The binder covers a mixed surface on an HTH hxlR-type domain-containing protein from Stappiaceae: a hydrophobic patch on the helices, acidic residues on either side, and neighbouring strands bearing aromatic and charged side chains.

Target sequence: MDTVRKSGPKLVKDVYGCHPGCAVEAALSLIDGKWKGVILFLLMEKEVMRFNEFQKALPDITQRILTAQLRSMEADGLIVRTVYPVVPPKVEYQLTDLGVSLSPVVKALARWGNENKTLWPKGFKRDSHLQQAG

Starting antibody Fv: VH: QVQLVQSGAEVKKPGASVKVSCKGSGYTIEYRYTHWVRQAPGQRLEWIGEINPGLDKIKYNQKFKGRVTLTVDISASTAYMELSSLRSEDTAVYYCARAKSGGYYIFDIWGQGTLVTVSS VL: DVVMTQSPLSLPVTPGEPASISCRSSQSFVDDDSQQRLNWYLQKPGQSPQLLIYGLSNRFSGVPDRFSGSGSGTDFTLKISRVEAEDVGVYYCMQILHSPLTFGQGTKVEIK

Predicted complex (target, then binder):
Amino acid sequence: MDTVRKSGPKLVKDVYGCHPGCAVEAALSLIDGKWKGVILFLLMEKEVMRFNEFQKALPDITQRILTAQLRSMEADGLIVRTVYPVVPPKVEYQLTDLGVSLSPVVKALARWGNENKTLWPKGFKRDSHLQQAG
Amino acid sequence: QVQLVQSGAEVKKPGASVKVSCKGSGYTIEYRYTHWVRQAPGQRLEWIGEINPGLDKIKYNQKFKGRVTLTVDISASTAYMELSSLRSEDTAVYYCARAKSGGYYIFDIWGQGTLVTVSS
Amino acid sequence: DVVMTQSPLSLPVTPGEPASISCRSSQSFVDDDSQQRLNWYLQKPGQSPQLLIYGLSNRFSGVPDRFSGSGSGTDFTLKISRVEAEDVGVYYCMQILHSPLTFGQGTKVEIK
Repeated sequence: MDTVRKSGPKLVKDVYGCHPGCAVEAALSLIDGKWKGVILFLLMEKEVMRFNEFQKALPDITQRILTAQLRSMEADGLIVRTVYPVVPPKVEYQLTDLGVSLSPVVKALARWGNENKTLWPKGFKRDSHLQQAG
Repeated sequence: QVQLVQSGAEVKKPGASVKVSCKGSGYTIEYRYTHWVRQAPGQRLEWIGEINPGLDKIKYNQKFKGRVTLTVDISASTAYMELSSLRSEDTAVYYCARAKSGGYYIFDIWGQGTLVTVSS
Repeated sequence: DVVMTQSPLSLPVTPGEPASISCRSSQSFVDDDSQQRLNWYLQKPGQSPQLLIYGLSNRFSGVPDRFSGSGSGTDFTLKISRVEAEDVGVYYCMQILHSPLTFGQGTKVEIK
């Protein structure tokens, strides 16, 4: 039913609502915001990551925000979440094949970013070691 | 229908090379790990290696490193395993297997196998 | 390499009776999440292997609930609550904890 809340953007609103950039808008909506592209990049490199490993790699992300990002990506079919039934529970994340299909997109973003470091936001230049990860 | 179809049986002499193909249909081979496993007569299954073109990752069982090459022709939807410097103990059935989405080491679809016989 | 040792290697069974296959690793799966690094495959006569159980205890799609997997540490078990004629073949455990991935020797299940 059309009343179900969406977890991501729709490609078509109604019969006439799609503009020439709709494909780009739809793709960006799946990886939008500060963190989803970075999470995909980490999973491309590390293949399997636990929640704590994301926190170590991304020290500025809060636990609440990381949880929301991962939940959204799982709902969009980009990652699989595996819960181990232990105390305390251990959780791992991996890319689906749909998530892997975004690899050329994420790599292109990283390449462009690395080629344009003089344009980076001011806060990004405080830790030069992060600039080598791309 | 998802399936993996391998090339036919081969007979080789010691010192030669063999290249086994594995055509995947019903899915996008680029975004999945393809694994290679062999089974010598009466022996256990033995893992050879893995390749995922979309992640740009390849890993080999160290036992075969230097003799095995894994490739994928994305446009042909075909994975290849080439084994060089063949010995009689390389006589085996060679299988390709697809990894489950989100389960890189869970082999959910297997090819039918390719018998490679190495004899003088 | 992690060595996986299965017992028994040959298991003649009567249809309708339970069967149990043991798989032991040369390295301990140190905690509960590492124990999820164990899969089971069945190779029926004349066929390629097929996935049966993944992640220690998860049945793959279409696998009957008479199959169950369990274990911890170095000791893992596949149980068949009531063996049927279609269950004949060779059962393999496989560890995915460490590279290279390694299989047990196989347990041949056959009807008496």

Every structure and binding change here is a computational prediction, not an experimental observation. Numbering runs sequentially along each chain, not by an antibody scheme. Each variant is built on the template, the best design so far.

## Variant 1

Do heavy-chain p.Asn52Leu and light-chain p.Gln35Ile together raise binding?

Prediction: They do, and both enter the template. In CDR-L1, light-chain Gln35 has no lasting contact, whereas isoleucine rests against target strand residues Tyr84, Lys90 and Glu92, plausibly suiting their ring and carbon stems. Heavy-chain residue 52 only grazes target Val100 either way, and heavy-chain Asp56 gains a salt bridge to target Lys107. Neither mutation is tested alone.

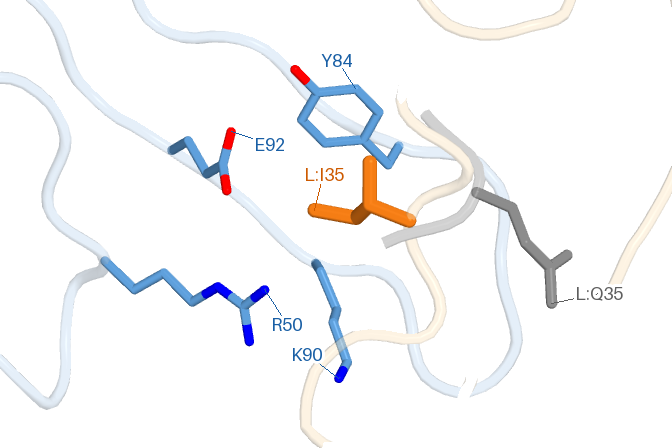
Light-chain p.Gln35Ile, old side chain (gray) overlaid on the new pose (orange), with target Arg50, Tyr84, Lys90 and Glu92 (blue). Each close-up shows one of several predicted models, with close polar atoms joined by dashes; the text counts only contacts that most of the models share.

## Variant 2

What is the expected effect of heavy-chain p.Arg32Gln?

Prediction: It is expected to diminish binding greatly. Arg32, in CDR-H1, lies against target helix residue Asp97 and forms a salt bridge with it. Neutral glutamine yields no reliable complex, suggesting that the charge pairing matters.

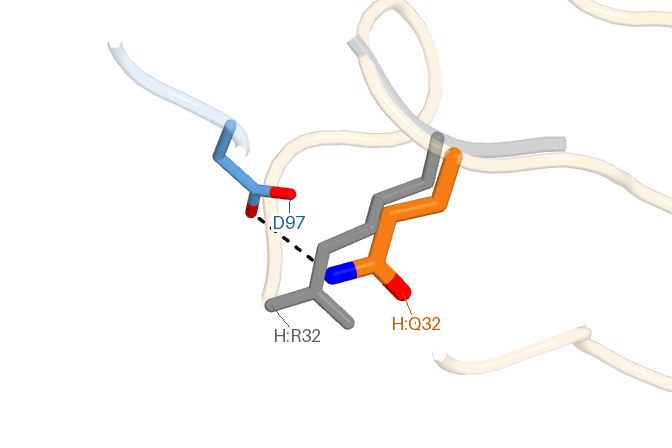
Heavy-chain p.Arg32Gln with target Asp97.

## Variant 3

What happens to affinity with light-chain p.Asp31Ser?

Prediction: Affinity holds about steady, and the template stays. Neither side chain at this CDR-L1 position keeps contact with the target. Heavy-chain Ser101 loses its hydrogen bonds to target Asp97, so these may be dispensable.

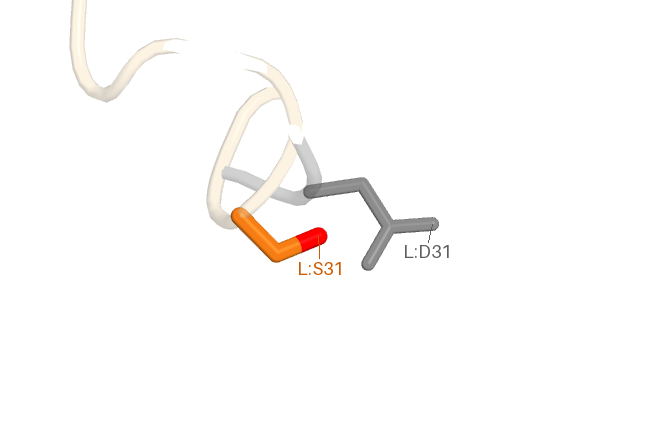
Light-chain p.Asp31Ser, with no target residue close enough to draw.

## Variant 4

Heavy-chain p.Leu55Gly: keep, cut or indifferent?

Prediction: Cut; binding worsens sharply. Leu55, in CDR-H2, nestles against Met44 and Val100 on the target's helices. Glycine has no side chain to cover this hydrophobic patch, which may be why no convincing binding mode emerges.

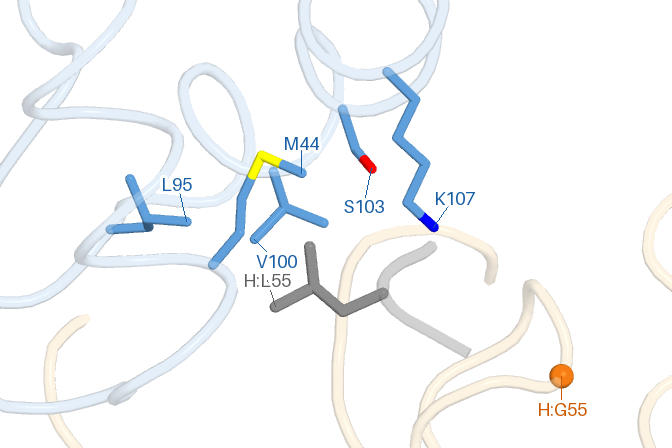
Heavy-chain p.Leu55Gly overlaid on the template pose, with target Met44, Leu95 and Val100.

## Variant 5

With heavy-chain p.Gly54Met and p.Ser101Ile, does the binder become less sticky?

Prediction: Yes, much less sticky. In the template, the heavy-chain Gly54 backbone hydrogen-bonds to target Ser103, and heavy-chain Ser101, in CDR-H3, to target Asp97. The variant cannot be placed with confidence. Added bulk could crowd either site.

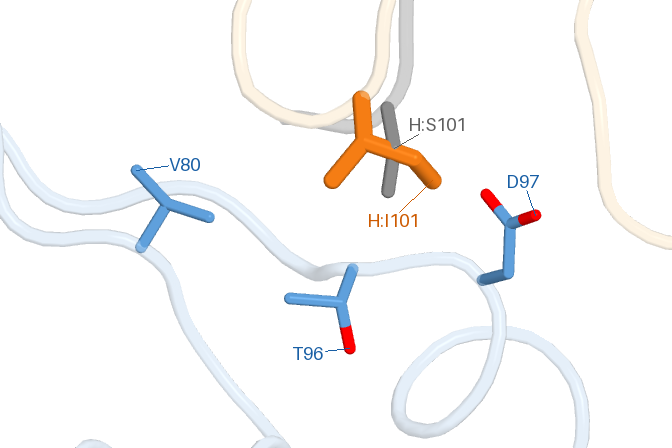
Heavy-chain p.Ser101Ile overlaid on the template pose, with target Val80, Thr96 and Asp97.

## Variant 6

Should we prioritize heavy-chain p.Glu30Thr, p.Tyr104Leu and p.Tyr105Arg with light-chain p.Ile35Lys?

Prediction: No; binding falls. Light-chain Lys35 gives up isoleucine's packing against target Tyr84, Lys90 and Glu92, a plausible but unisolated cause. Heavy-chain residue 104 shifts from target Glu47 to Gln94, while heavy-chain Thr30 and Arg105 make no lasting contact. Gains elsewhere, including a salt bridge from heavy-chain Lys57 to target Glu47, apparently do not compensate.

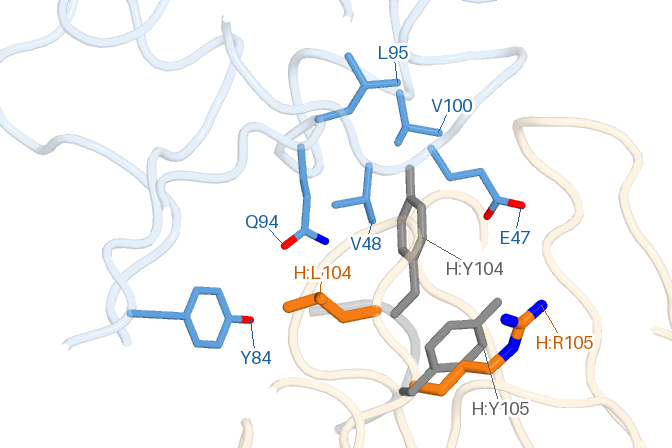
Heavy-chain p.Tyr104Leu and p.Tyr105Arg with target Glu47, Val48 and Gln94.

## Variant 7

Do heavy-chain p.Leu55Phe and p.Gly103Arg raise binding?

Prediction: They don't; they lower it greatly. No dependable complex emerges. Phenylalanine may fit target Met44 and Val100 poorly, and arginine adds bulk and charge where the CDR-H3 glycine only brushes target Gln94. Either could be responsible.

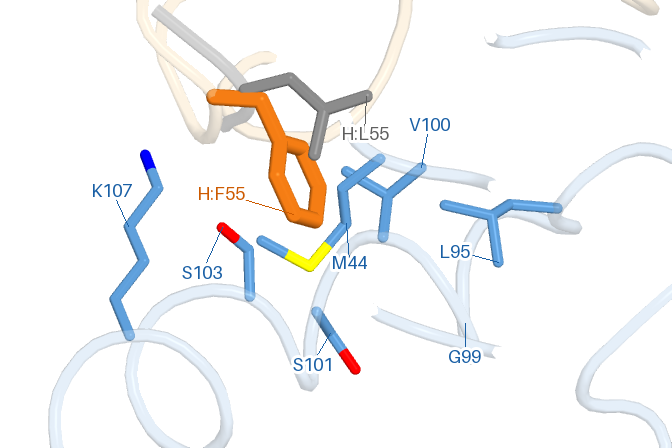
Heavy-chain p.Leu55Phe overlaid on the template pose, with target Met44, Val100 and Ser103.

## Variant 8

What effect is expected from heavy-chain p.Leu55Met, p.Asp56Arg, p.Lys57Phe and p.Ser101Thr?

Prediction: Binding diminishes greatly. The variant's placement is uncertain, so only the old contacts offer clues. Arginine replaces the acidic partner of target Lys107, inviting repulsion, and phenylalanine cannot reproduce lysine's hydrogen bond to the target Glu45 backbone. The other mutations may disturb contacts with target Met44, Val100 and Asp97.

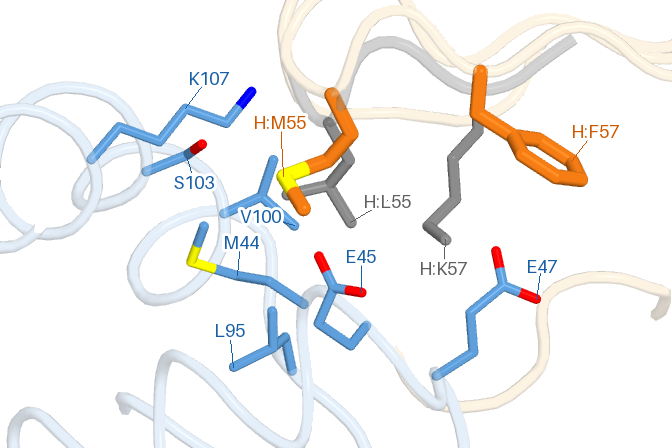
Heavy-chain p.Leu55Met and p.Lys57Phe overlaid on the template pose, with target Met44, Glu45, Glu47 and Val100.

## Variant 9

What happens to affinity with heavy-chain p.Leu55Phe alone?

Prediction: Affinity falls steeply. This mutation suffices to leave the binder without a credible pose. Hydrophobicity is apparently not enough: target Met44 and Val100 seem to accommodate branched leucine better than a larger, rigid ring.

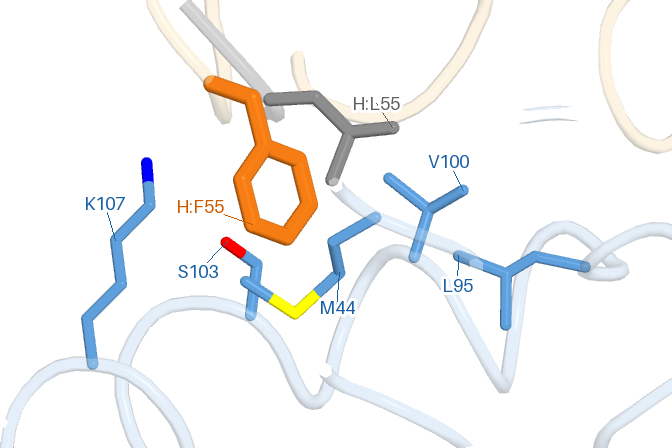
Heavy-chain p.Leu55Phe overlaid on the template pose, with target Met44, Leu95 and Val100.

## Variant 10

Heavy-chain p.Tyr104Leu alone: keep, cut or indifferent?

Prediction: Keep; binding improves, and this becomes the template. The CDR-H3 leucine retains tyrosine's contact with target loop residue Glu47 and adds Val48, a likely hydrophobic match. The heavy-chain Gly102 backbone gains a hydrogen bond to target Gln94, while heavy-chain Ser101 releases target Asp97. Variant 6's decline therefore probably involves its other mutations.

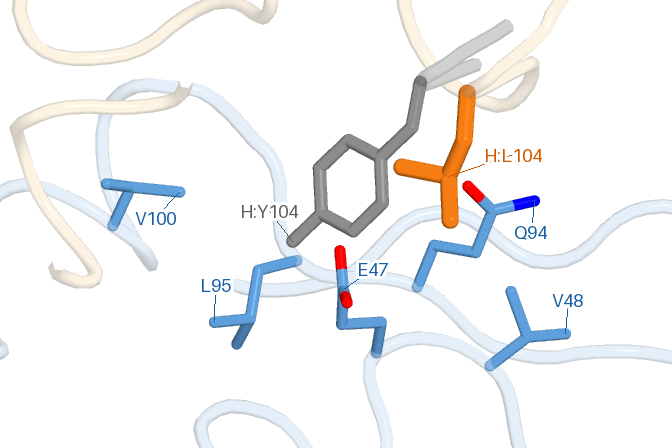
Heavy-chain p.Tyr104Leu with target Glu47, Val48 and Gln94.

## Variant 11

Do heavy-chain p.Glu30Thr, p.Arg32Ala and p.Leu55Phe with light-chain p.Ile35Thr make the binder less sticky?

Prediction: Yes, far less sticky. No trustworthy pose appears. Alanine cannot form the salt bridge to target Asp97, and phenylalanine repeats an unfavorable swap where leucine now meets target Met44, Leu95 and Val100. Light-chain Thr35 also offers less nonpolar surface for target Tyr84 and Lys90. These costs cannot be separated.

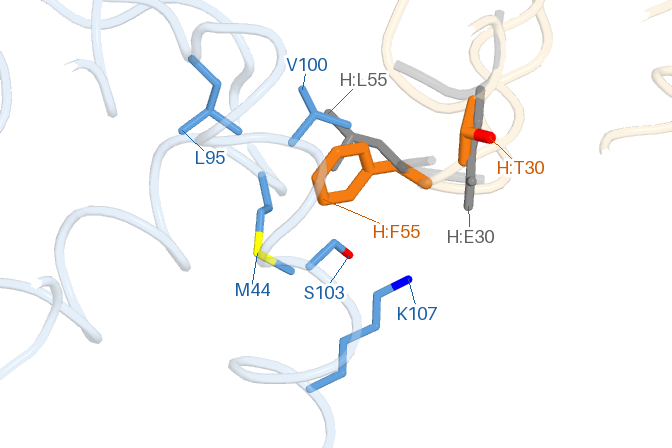
Heavy-chain p.Leu55Phe and p.Glu30Thr overlaid on the template pose, with target Met44, Leu95 and Val100.

## Variant 12

Should we prioritize heavy-chain p.Leu55Met with light-chain p.Arg37Tyr?

Prediction: No; binding falls sharply. Methionine still reaches target Met44 and Val100 but misses Leu95. In CDR-L1, tyrosine leans on target Tyr84 and removes a like charge near Arg50, but forfeits the salt bridge to Glu92. Heavy-chain Tyr33 also loses its packing against target Glu47. Any of these losses may contribute.

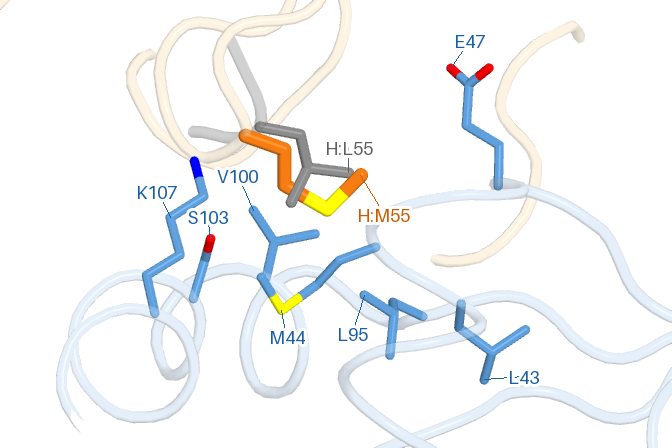
Heavy-chain p.Leu55Met with target Met44, Leu95 and Val100.

## Variant 13

Does heavy-chain p.Leu55Lys raise binding?

Prediction: It doesn't; it lowers it greatly. The binder finds no well-defined position. Lysine would bring a charge onto target Met44, Leu95 and Val100, probably a poor trade for leucine's nonpolar packing.

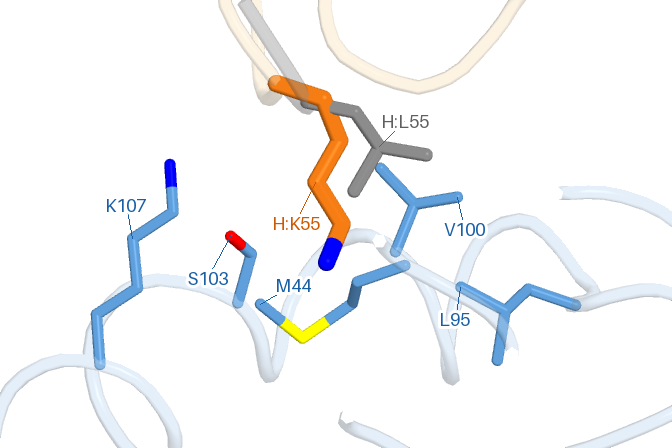
Heavy-chain p.Leu55Lys overlaid on the template pose, with target Met44, Leu95, Val100 and Lys107.

## Variant 14

What is the expected effect of heavy-chain p.Leu52Asn, p.Leu104Tyr and p.Tyr105Arg with light-chain p.Ile96Ala?

Prediction: They are expected to enhance binding, and all enter the template. Restored heavy-chain Tyr104 keeps leucine's contacts with target Glu47 and Val48 and adds a hydrogen bond to Glu47. The heavy-chain Gly103 backbone gains hydrogen bonds to target Thr82 and Gln94, though the salt bridge to target Lys107 disappears. Restored heavy-chain Asn52 merely skims target Val100. Heavy-chain Arg105 and light-chain Ala96 make no steady contact, so any benefit from them may come indirectly, through loop shape.

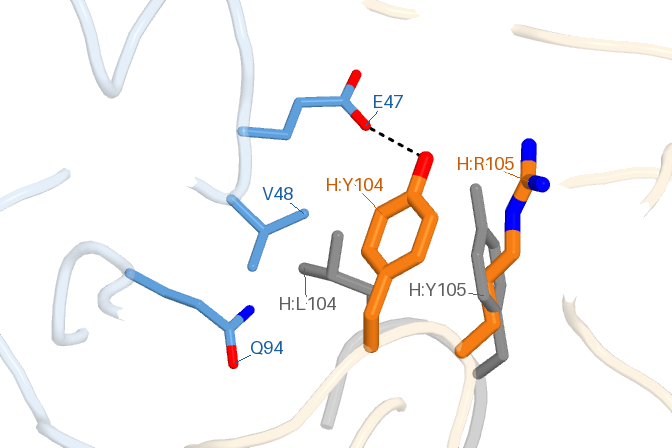
Heavy-chain p.Leu104Tyr and p.Tyr105Arg with target Glu47, Val48 and Gln94.

## Variant 15

What happens to affinity with heavy-chain p.Gly54Gln plus light-chain p.Asp31Ile, p.Asp32Glu and p.Asn58Ser?

Prediction: Affinity falls. Glutamine keeps the backbone bond to target Ser103 and adds contacts with target Val100, Ser101 and Pro104. However, light-chain Ser58, in CDR-L2, lacks asparagine's hydrogen bond to the target Val83 backbone, and heavy-chain Gly103 and Tyr104 lose theirs to target Thr82 and Glu47, respectively. These losses may outweigh the gains.

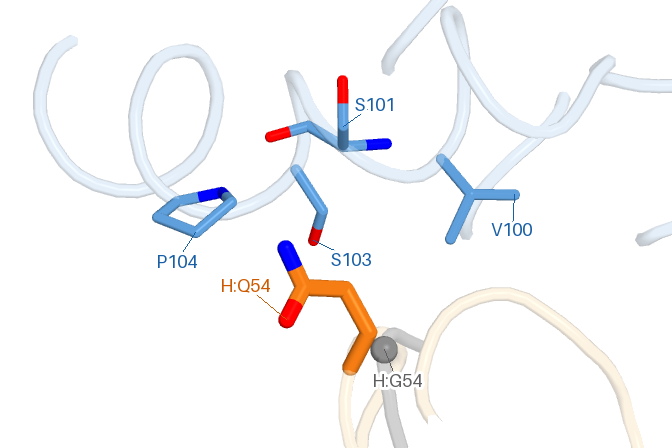
Heavy-chain p.Gly54Gln with target Val100, Ser101, Ser103 and Pro104.

## What the predictions favor

Variant 14 is the best design, predicted to bind far better than the start, with a confidently modelled interface. Its net mutations are heavy-chain p.Tyr105Arg and light-chain p.Gln35Ile and p.Ile96Ala.

Final sequence: VH: QVQLVQSGAEVKKPGASVKVSCKGSGYTIEYRYTHWVRQAPGQRLEWIGEINPGLDKIKYNQKFKGRVTLTVDISASTAYMELSSLRSEDTAVYYCARAKSGGYRIFDIWGQGTLVTVSS VL: DVVMTQSPLSLPVTPGEPASISCRSSQSFVDDDSIQRLNWYLQKPGQSPQLLIYGLSNRFSGVPDRFSGSGSGTDFTLKISRVEAEDVGVYYCMQALHSPLTFGQGTKVEIK

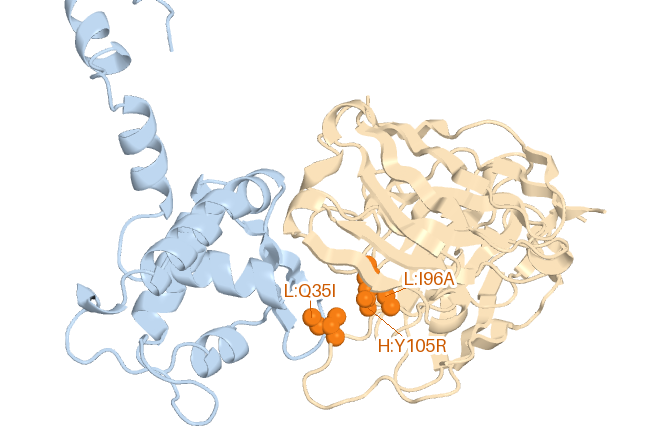
The final complex, target pale blue and binder pale orange, with side chains that differ from the start as orange spheres.

The predictions most clearly favor heavy-chain leucine at 55, against target Met44 and Val100, and positively charged heavy-chain Arg32, paired with target Asp97. Target Glu47 is held by heavy-chain Tyr33, Lys57 and residue 104, where leucine or tyrosine can serve, depending on context.

On the target's strands, combined mutations point to hydrophobic light-chain Ile35 against target Tyr84 and Lys90, positive light-chain Arg37 opposite target Glu92, and hydrogen bonds from light-chain Asn58 and the heavy-chain Gly103 backbone.

The predictions disfavor neutralizing heavy-chain Arg32 or making heavy-chain position 55 tiny, aromatic or positively charged. Methionine there, or larger residues at heavy-chain Gly54 and Gly103, also look risky, though these are tested only alongside other mutations.